User: The target is a class I SAM-dependent methyltransferase from Pseudomonadota, possibly just one domain of it: MTDTKPITEHWTHVASQWIDWAGRPGHDAFWKYRDGLAAYVGRGTGRALEIGCGEGRVSRELKSLGYDVTASDAVTAMLDAARRADSAHRYVLADAASLPFAPASFDLVMAYNVLMDLDDMAAALRDARRVLKPGGLLFVS
The starting binder is an antibody Fv: VH: QVQLQQSGAELSKPGASVKMSCKASGYTFTDFDMHWIKQRPGQGLEWIGYIDPYNGRIEYNQNFKDKATLTADKSSSTAYMELSSLTSEDSAVYYCARLAHEEDYWGQGTTLTVSS VL: DIQLTQSPSSLAVSAGDNVTMSCKSSQSIPLFFIPFGYLAWYQQKPGQSPKLLIYWASDRASGVPDRFTGSGSGTDFTLTISRVQVEDLAIYYCHQVSRGSTFGGGTKLEIK

Computed backbone of the complex, before any changes:
């Protein structure tokens, strides 16, 4: 890990393993119950971040479960749509690879159907891990 | 500047309870968990638990579940820990800490002495 | 439920020496796979609160000199201090978070 391998190359390998793992039947611990987001996450009052929120569908579900939701997307038009739909408590224009949040800020980070579209999946995954509290839940699809 | 200012030293008797405080300044109190750590004289660090001041969610080390009670007051940016049914094993320095991967801030510690 | 065993429990070296200390966990700590774990090293000088040195096994905290190096994965982790200075006199603790939080018993470093 230390001296001969670029950090970007290591995280690129981790991201591809993650994407492969998330797509396999029976390996997705977050979808074991098959009852959707509400059954797996449960109702709560923790801090949740959605990366790549789009028009806010998943953020709205998290909000209805009681979470304090921050919705982020790199596209202003998406955040505008999410805001019009009252999808979250906060809306932040942000690059997934350089999130404007302190480390260990969120109990739950959701990256639903977004990592495949990023130019630098390894950086995005590293930053999602950075902002997640130790022992927090990370959802990737 | 981030600061965690803990309450002063406590002298207690076996069987009593004590409540100590940790006042935070220099950051948004509700943005970070507050951790509590025990260190007996000449011994190592032992994690007690944390509280999320935003919503009051708590995680305890199983060994402290019946010993410690964590609370937080958003309006004063102060976290509290109450220790009950004190014994000599509870004599220690207790730290509050903001632990956030890349940077930590620790209080100065509160010394508790339990003696007969 | 994870136990961390640090070794040696103490050591004394001369200024300028290189020092290596070990932290072994009873279970693997997943640094790169969900659910992400966390492994850190702390320095506690006499009479002071602990100070973070290394997080995620190998990343130096802000302001920590590059003579402090963390390494390892799985169950075996190492802190190395090159060219030990007199001010490095401290107890060094490892710390894990995964399912719960645990500190190691510490390694005391003394300078002859």
């Amino acid at each position: 890990m230390t001296d001969t391998k670029p950090i970007t190359e290591h995280w690129t390998h981790v991201a591809s393993q993650w994407i492969d793992w998330a797509g396999r039947p029976g390996h997705d611990a977050f979808w074991k119950y098959r009852d959707g987001l509400a059954a797996y996450v449960g109702r709560g009052t923790g801090r949740a971040l959605e990366i790549g929120c789009g028009e806010g569908r998943v953020s709205r579900e998290l909000k209805s479960l009681g979470y304090d939701v921050t919705a982020s997307d790199a596209v202003t038009a998406m955040l505008d749509a999410a805001r019009r739909a009252d999808s979250a408590h906060r809306y932040v224009l942000a690059d997934a690879a350089s999130l404007p949040f302190a480390p260990a800020s969120f109990d739950l980070v959701m990256a639903y159907n977004v990592l495949m579209d990023l130019d630098d999946m390894a950086a995005a995954l590293r930053d999602a891990r950075r902002v997640l509290k130790p022992g927090g839940l990370l959802f990737v699809s | 500047q981030v600061q965690l200012q803990q309450s002063g030293a406590e002298l207690s008797k076996p069987g009593a309870s004590v409540k100590m405080s940790c006042k935070a300044s220099g950051y948004t109190f509700t943005d970070f968990d507050m951790h509590w750590i025990k260190q007996r004289p000449g011994q190592g660090l032992e994690w007690i638990g944390y509280i999320d001041p935003y919503n009051g969610r708590i995680e305890y080390n199983q060994n402290f579940k019946d010993k410690a009670t964590l609370t937080a007051d958003k309006s004063s940016s102060t976290a509290y820990m109450e220790l009950s049914s004190l014994t000599s094993e509870d004599s220690a320095v207790y730290y509050c800490a903001r632990l956030a991967h890349e940077e930590d801030y620790w209080g100065q510690g509160t010394t508790l002495t339990v003696s007969s | 439920d994870i136990q961390l065993t640090q070794s040696p429990s103490s050591l004394a070296v001369s200024a300028g020496d290189n020092v290596t200390m070990s932290c072994k966990s009873s279970q693997s700590i997943p640094l790169f796979f969900i659910p992400f774990g966390y492994l850190a090293w702390y320095q506690q000088k006499p009479g002071q609160s602990p100070k973070l040195l290394i997080y995620w096994a190998s990343d130096r905290a802000s302001g920590v000199p590059d003579r402090f190096t963390g390494s390892g994965s799985g169950t075996d982790f190492t802190l190395t201090i090159s060219r030990v200075q007199v001010e490095d006199l401290a107890i060094y603790y490892c710390h894990q978070v995964s399912r719960g939080s645990t500190f190691g018993g510490g390694t005391k470093l003394e300078i002859k």
Where do they meet?

Expert: All structures and binding outcomes here are computational estimates, and none has been measured. H: and L: mark the antibody's heavy and light chains, each numbered sequentially, and unprefixed residues belong to the target.

The heavy chain faces a charged patch around Arg47, Asp68, Asp107 and Lys133, and reaches the loop holding Pro134. The light chain lies against the helix residue Arg129 and a hydrophobic surface that includes Leu138 and residues near the target's N-terminus. Each step is compared with the baseline, the best design so far.

User: What does L:W56Q do?

Expert: Predicted affinity falls. L:Trp56, in CDR-L2, rests against Arg129, and the glutamine variant has no reliable pose. A broad aromatic face suits arginine's flat, charged end, and a small amide probably cannot replace it. Tryptophan stays.

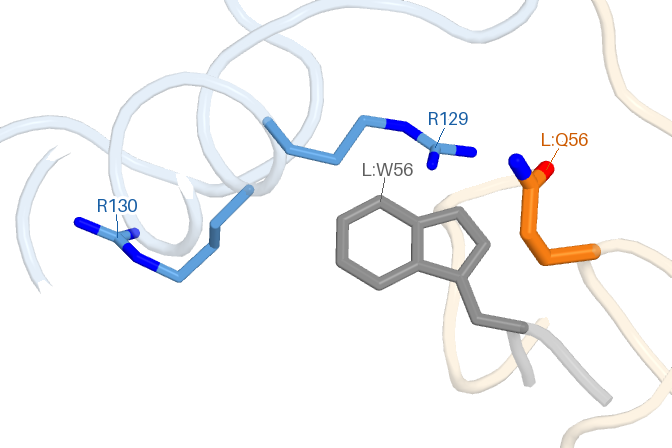
L:W56Q beside Arg129 and Arg130, with the old side chain gray, the new one orange and target residues blue. In every panel, a dashed line is a polar contact in that particular model; only those that persist from model to model count as bonds in the text.

User: And L:I34H, in CDR-L1?

Expert: Predicted affinity is about level. L:Ile34 touches Trp21 and Leu138, whereas histidine touches Leu137, and nearby L:Phe36 picks up Leu132. This looks like an even exchange of contacts, so the baseline is unchanged.

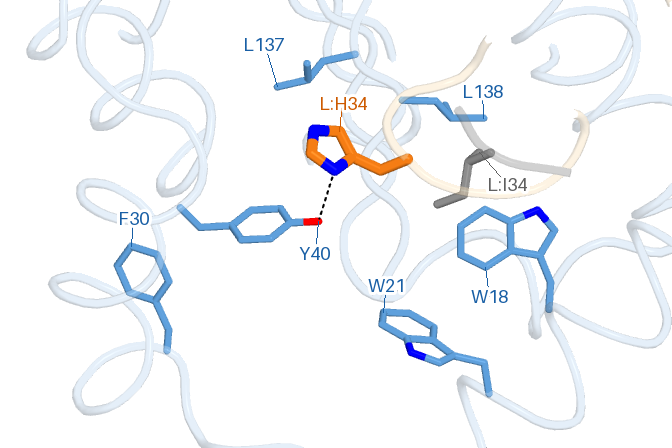
L:I34H among Trp18, Trp21, Phe30, Tyr40, Leu137 and Leu138.

User: What happens with H:D52R?

Expert: It lowers predicted affinity and is dropped. H:Asp52, in CDR-H2, forms salt bridges with Arg47 and Lys133, although it also lies near the like-charged Asp107. Arginine gives no dependable pose, plausibly because facing those basic residues with a positive charge costs more than pairing with Asp107 could return.

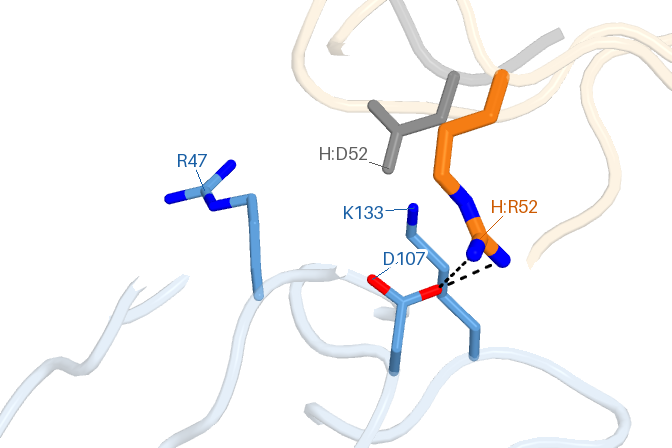
H:D52R with Arg47, Asp107 and Lys133.

User: How about L:I34F?

Expert: Predicted affinity rises, making this the new baseline. Phenylalanine gives up isoleucine's contact with Trp21 but keeps Leu138 and adds Leu137. Its nonpolar ring probably covers these strand leucines better than either the smaller isoleucine or the more polar histidine.

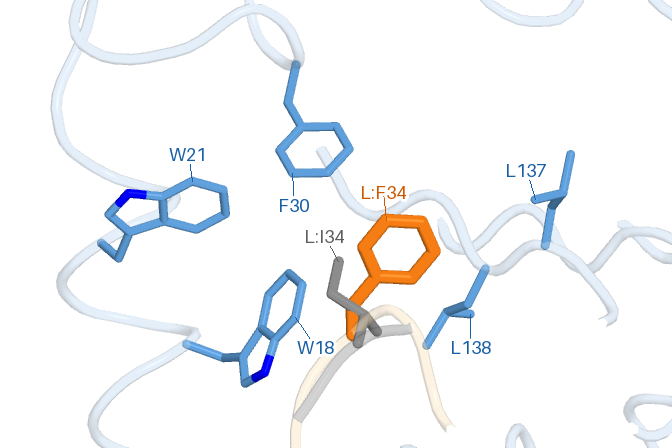
L:I34F surrounded by Trp18, Trp21, Phe30, Leu137 and Leu138.

User: What about L:F32M, in the same loop?

Expert: Here predicted affinity falls, so phenylalanine remains. In the baseline, L:Phe32 nestles against His10, Trp11 and Val14, while methionine only grazes Arg129. Elsewhere, L:Phe34 gains Tyr40 and Phe139, and L:Val97 gains Gly135. However, L:Leu31 loses its backbone hydrogen bond to Arg129, L:Phe33 leaves Gln17, and H:Tyr54 stops packing against Asp68. The rigid ring may help seat the whole loop.

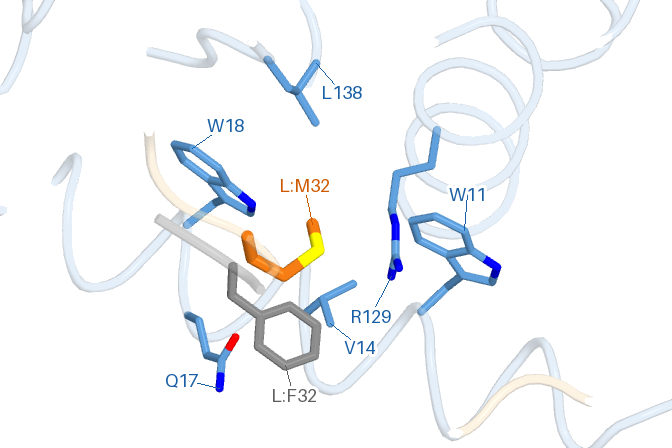
L:F32M, with the old binder laid onto the new pose, near Trp11, Val14, Gln17, Trp18, Arg129 and Leu138.

User: Does H:Y50L change anything?

Expert: Yes, predicted affinity drops, and the mutation is set aside. H:Tyr50, in CDR-H2, only brushes Asp107 and Lys133, yet the leucine variant cannot be placed with confidence. Such faint contacts do not explain the loss, though a purely nonpolar side chain may suit these charged neighbors poorly.

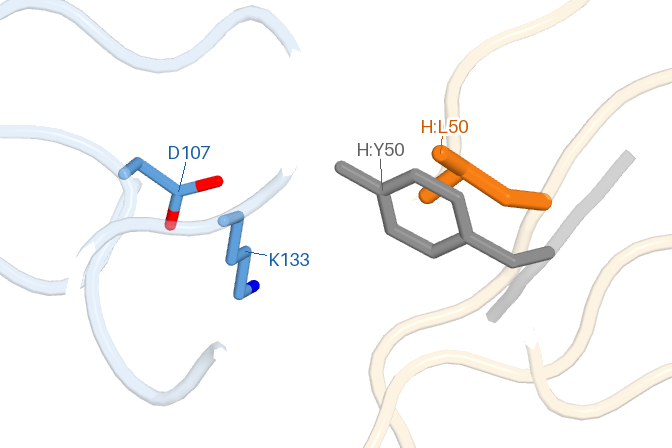
H:Y50L next to Asp107 and Lys133.

User: What does H:R57S give?

Expert: A fall in predicted affinity. H:Arg57, also in CDR-H2, makes a salt bridge with Asp107 while sitting close to the positive Lys133. Serine is short and neutral, and its variant has no settled pose. The bridge seems to be worth more than any repulsion, and arginine is retained.

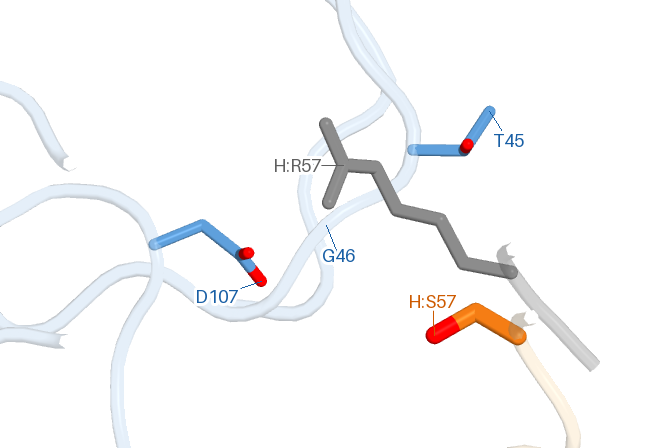
H:R57S alongside Thr45, Gly46 and Asp107.

User: And L:L31P?

Expert: Predicted affinity falls sharply. L:Leu31, in CDR-L1, hydrogen-bonds to Arg129 through its backbone, and no trustworthy pose emerges with proline. Proline lacks an amide hydrogen and restricts backbone angles, so it could disturb that bond or reshape the loop. Leucine stays.

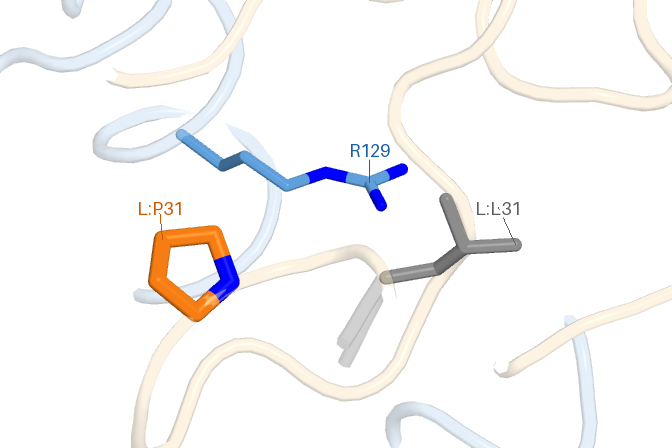
L:L31P near Arg129, with the variant laid onto the earlier design's pose.

User: How does H:Y54D fare?

Expert: It brings a large fall in predicted affinity and is discarded. H:Tyr54, in CDR-H2, lies against Arg47 and Asp68 and hydrogen-bonds to Asp68 and Arg90. The aspartate variant has no reliable pose. An acid might seem suited to the arginines, but it likely sacrifices the ring's packing and reach while putting negative charge near Asp68.

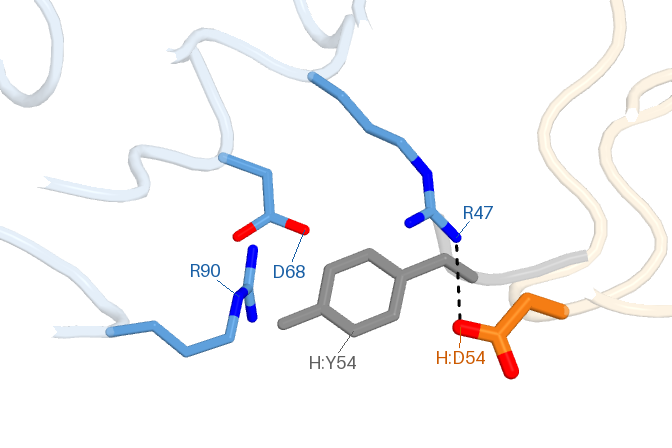
H:Y54D facing Arg47, Asp68 and Arg90.

User: What about the opposite exchange, H:D33Y?

Expert: Predicted affinity drops steeply, so aspartate is kept. H:Asp33, in CDR-H1, presses against Lys133 and forms a salt bridge with it. Tyrosine leaves the binding mode uncertain, probably because it removes the countercharge and adds bulk at a close contact.

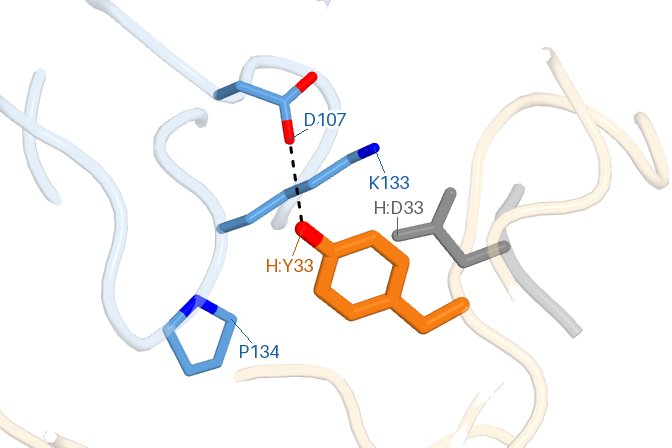
H:D33Y with Asp107, Lys133 and Pro134.

User: What comes of L:V97H, in CDR-L3?

Expert: Predicted affinity rises, and histidine joins the baseline. Both valine and histidine contact Pro134, so the contacts alone do not account for the gain. One possibility is that the flat imidazole fits better against proline's ring.

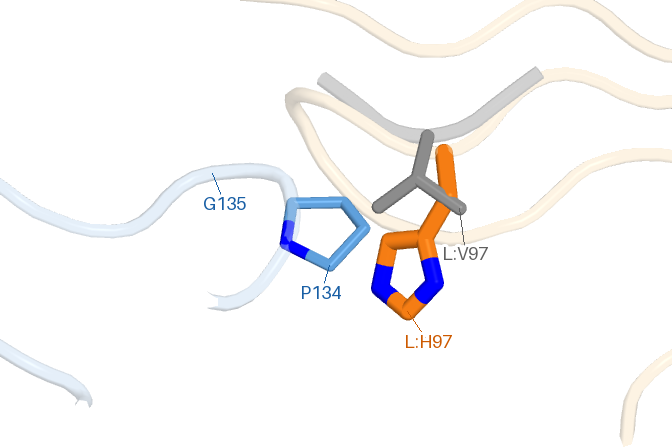
L:V97H beside Pro134 and Gly135.

User: And L:F33I?

Expert: This lowers predicted affinity and is not carried forward. L:Phe33, in CDR-L1, leans on Trp18, whereas isoleucine makes no consistent contact with the target. Being hydrophobic is apparently not enough here, and the ring may supply the reach needed to meet the tryptophan.

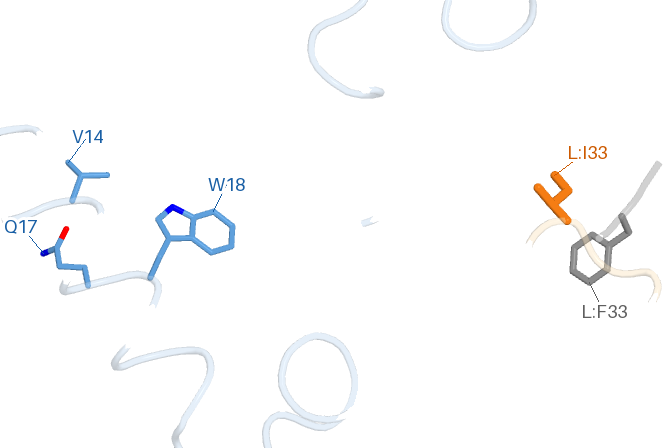
L:F33I near Val14, Gln17 and Trp18.

User: What does L:F32G do?

Expert: Predicted affinity falls a long way. L:Phe32 now contacts His10, Trp11, Val14 and Arg129, and the glycine variant yields no convincing pose. Glycine removes the side chain and probably loosens the loop, which fits a larger loss than methionine causes. The baseline stands.

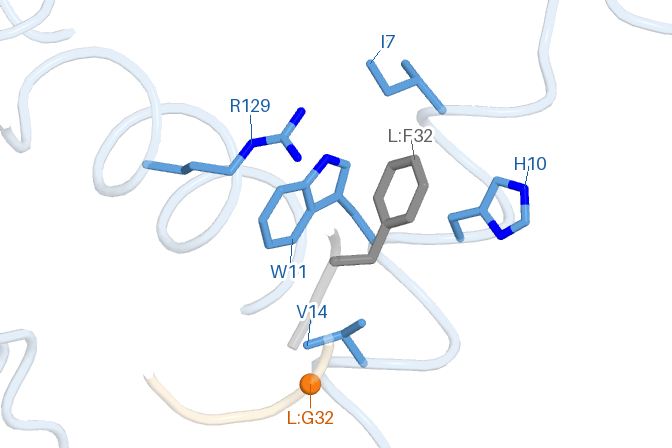
L:F32G, with the variant laid onto the earlier design's pose, near Ile7, His10, Trp11, Val14 and Arg129.

User: How about H:Y50R?

Expert: Predicted affinity rises, and this becomes the baseline. Where tyrosine only skims Asp107 and Lys133, arginine hydrogen-bonds to the backbone of Pro134. A long hydrogen-bond donor seems to suit this spot, offering something leucine cannot.

Other contacts shift too. H:His101 gains a hydrogen bond to the Arg129 backbone, while Arg126 gains a hydrogen bond from the framework residue L:Tyr55 and a salt bridge with L:Asp59. L:Phe32 loses Trp11 and Arg129. The benefit may therefore come partly from this wider adjustment.

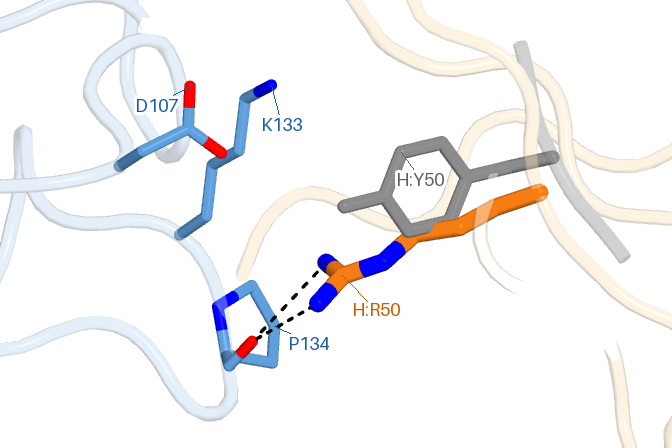
H:Y50R with Asp107, Lys133 and Pro134.

User: What happens with L:W56D?

Expert: Predicted affinity falls heavily, so tryptophan remains. L:Trp56 now spans Arg126, Arg129 and Arg130, while aspartate makes only a salt bridge with Arg129. H:His101 gains packing against Arg129 but loses it against Ala104 and Arg130, and L:Tyr55 loses its hydrogen bond to Arg126. Together with the glutamine result, this suggests that broad aromatic cover serves this helix better than a small polar group, even an oppositely charged one.

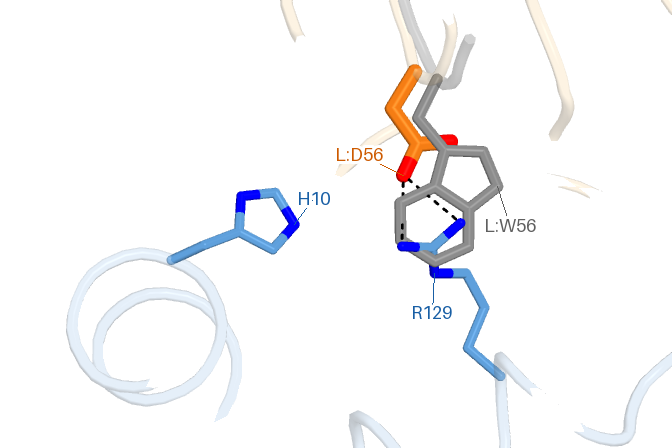
L:W56D near His10 and Arg129, with the old binder laid onto the new pose.

User: And H:E103L, in CDR-H3?

Expert: There is a large drop in predicted affinity, and glutamate stays. H:Glu103 has no persistent target contact, yet the leucine variant cannot be positioned reliably. Direct contacts offer no explanation. The glutamate might support the loop carrying H:His101, or complement the site's positive charge from a distance.

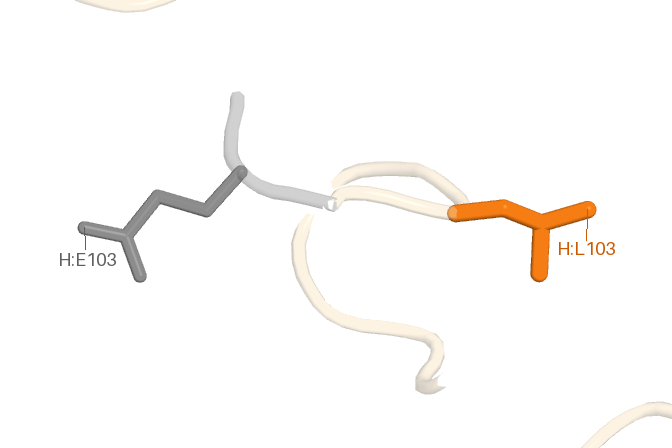
H:E103L, with the variant laid onto the earlier design's pose and no target residue close enough to be drawn.

User: Which design is best overall?

Expert: The one carrying L:I34F + L:V97H + H:Y50R: VH: QVQLQQSGAELSKPGASVKMSCKASGYTFTDFDMHWIKQRPGQGLEWIGRIDPYNGRIEYNQNFKDKATLTADKSSSTAYMELSSLTSEDSAVYYCARLAHEEDYWGQGTTLTVSS VL: DIQLTQSPSSLAVSAGDNVTMSCKSSQSIPLFFFPFGYLAWYQQKPGQSPKLLIYWASDRASGVPDRFTGSGSGTDFTLTISRVQVEDLAIYYCHQHSRGSTFGGGTKLEIK
Its predicted affinity is far above that of the start, and the modelled interface is moderately confident.

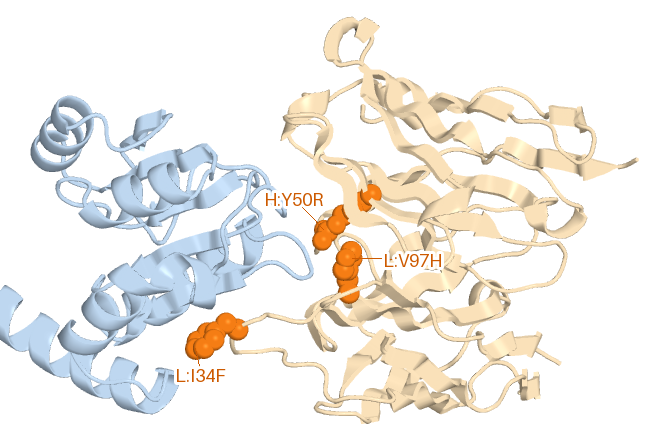
The whole final complex, with the target pale blue, the binder pale orange and side chains that differ from the start as orange spheres.

User: So what does this target want from a binder?

Expert: On the charged patch, the predictions favor matched partners: aspartates at H:33 and H:52 for Lys133 and Arg47, arginine at H:57 for Asp107, and tyrosine at H:54 to cover Arg47 and hydrogen-bond to Arg90. Around Pro134, they favor arginine at H:50 to reach the backbone and histidine at L:97 to meet the ring. H:His101, never varied here, also packs against Pro134 and hydrogen-bonds to the backbone of Arg129, Arg130 and Leu132.

On the light-chain side, they favor aromatic rings: tryptophan at L:56 across the helix arginines, and phenylalanine at L:34 against Leu138, alongside the unvaried L:Phe36. Phenylalanine is also preferred at L:32 and L:33, although neither is among the final model's main contacts.

They disfavor replacing these rings with smaller or more flexible side chains, removing or reversing the paired charges, and putting proline at L:31, whose backbone meets Arg129. They also disfavor leucine at H:50 and H:103, so a residue with little direct contact cannot be assumed free to change.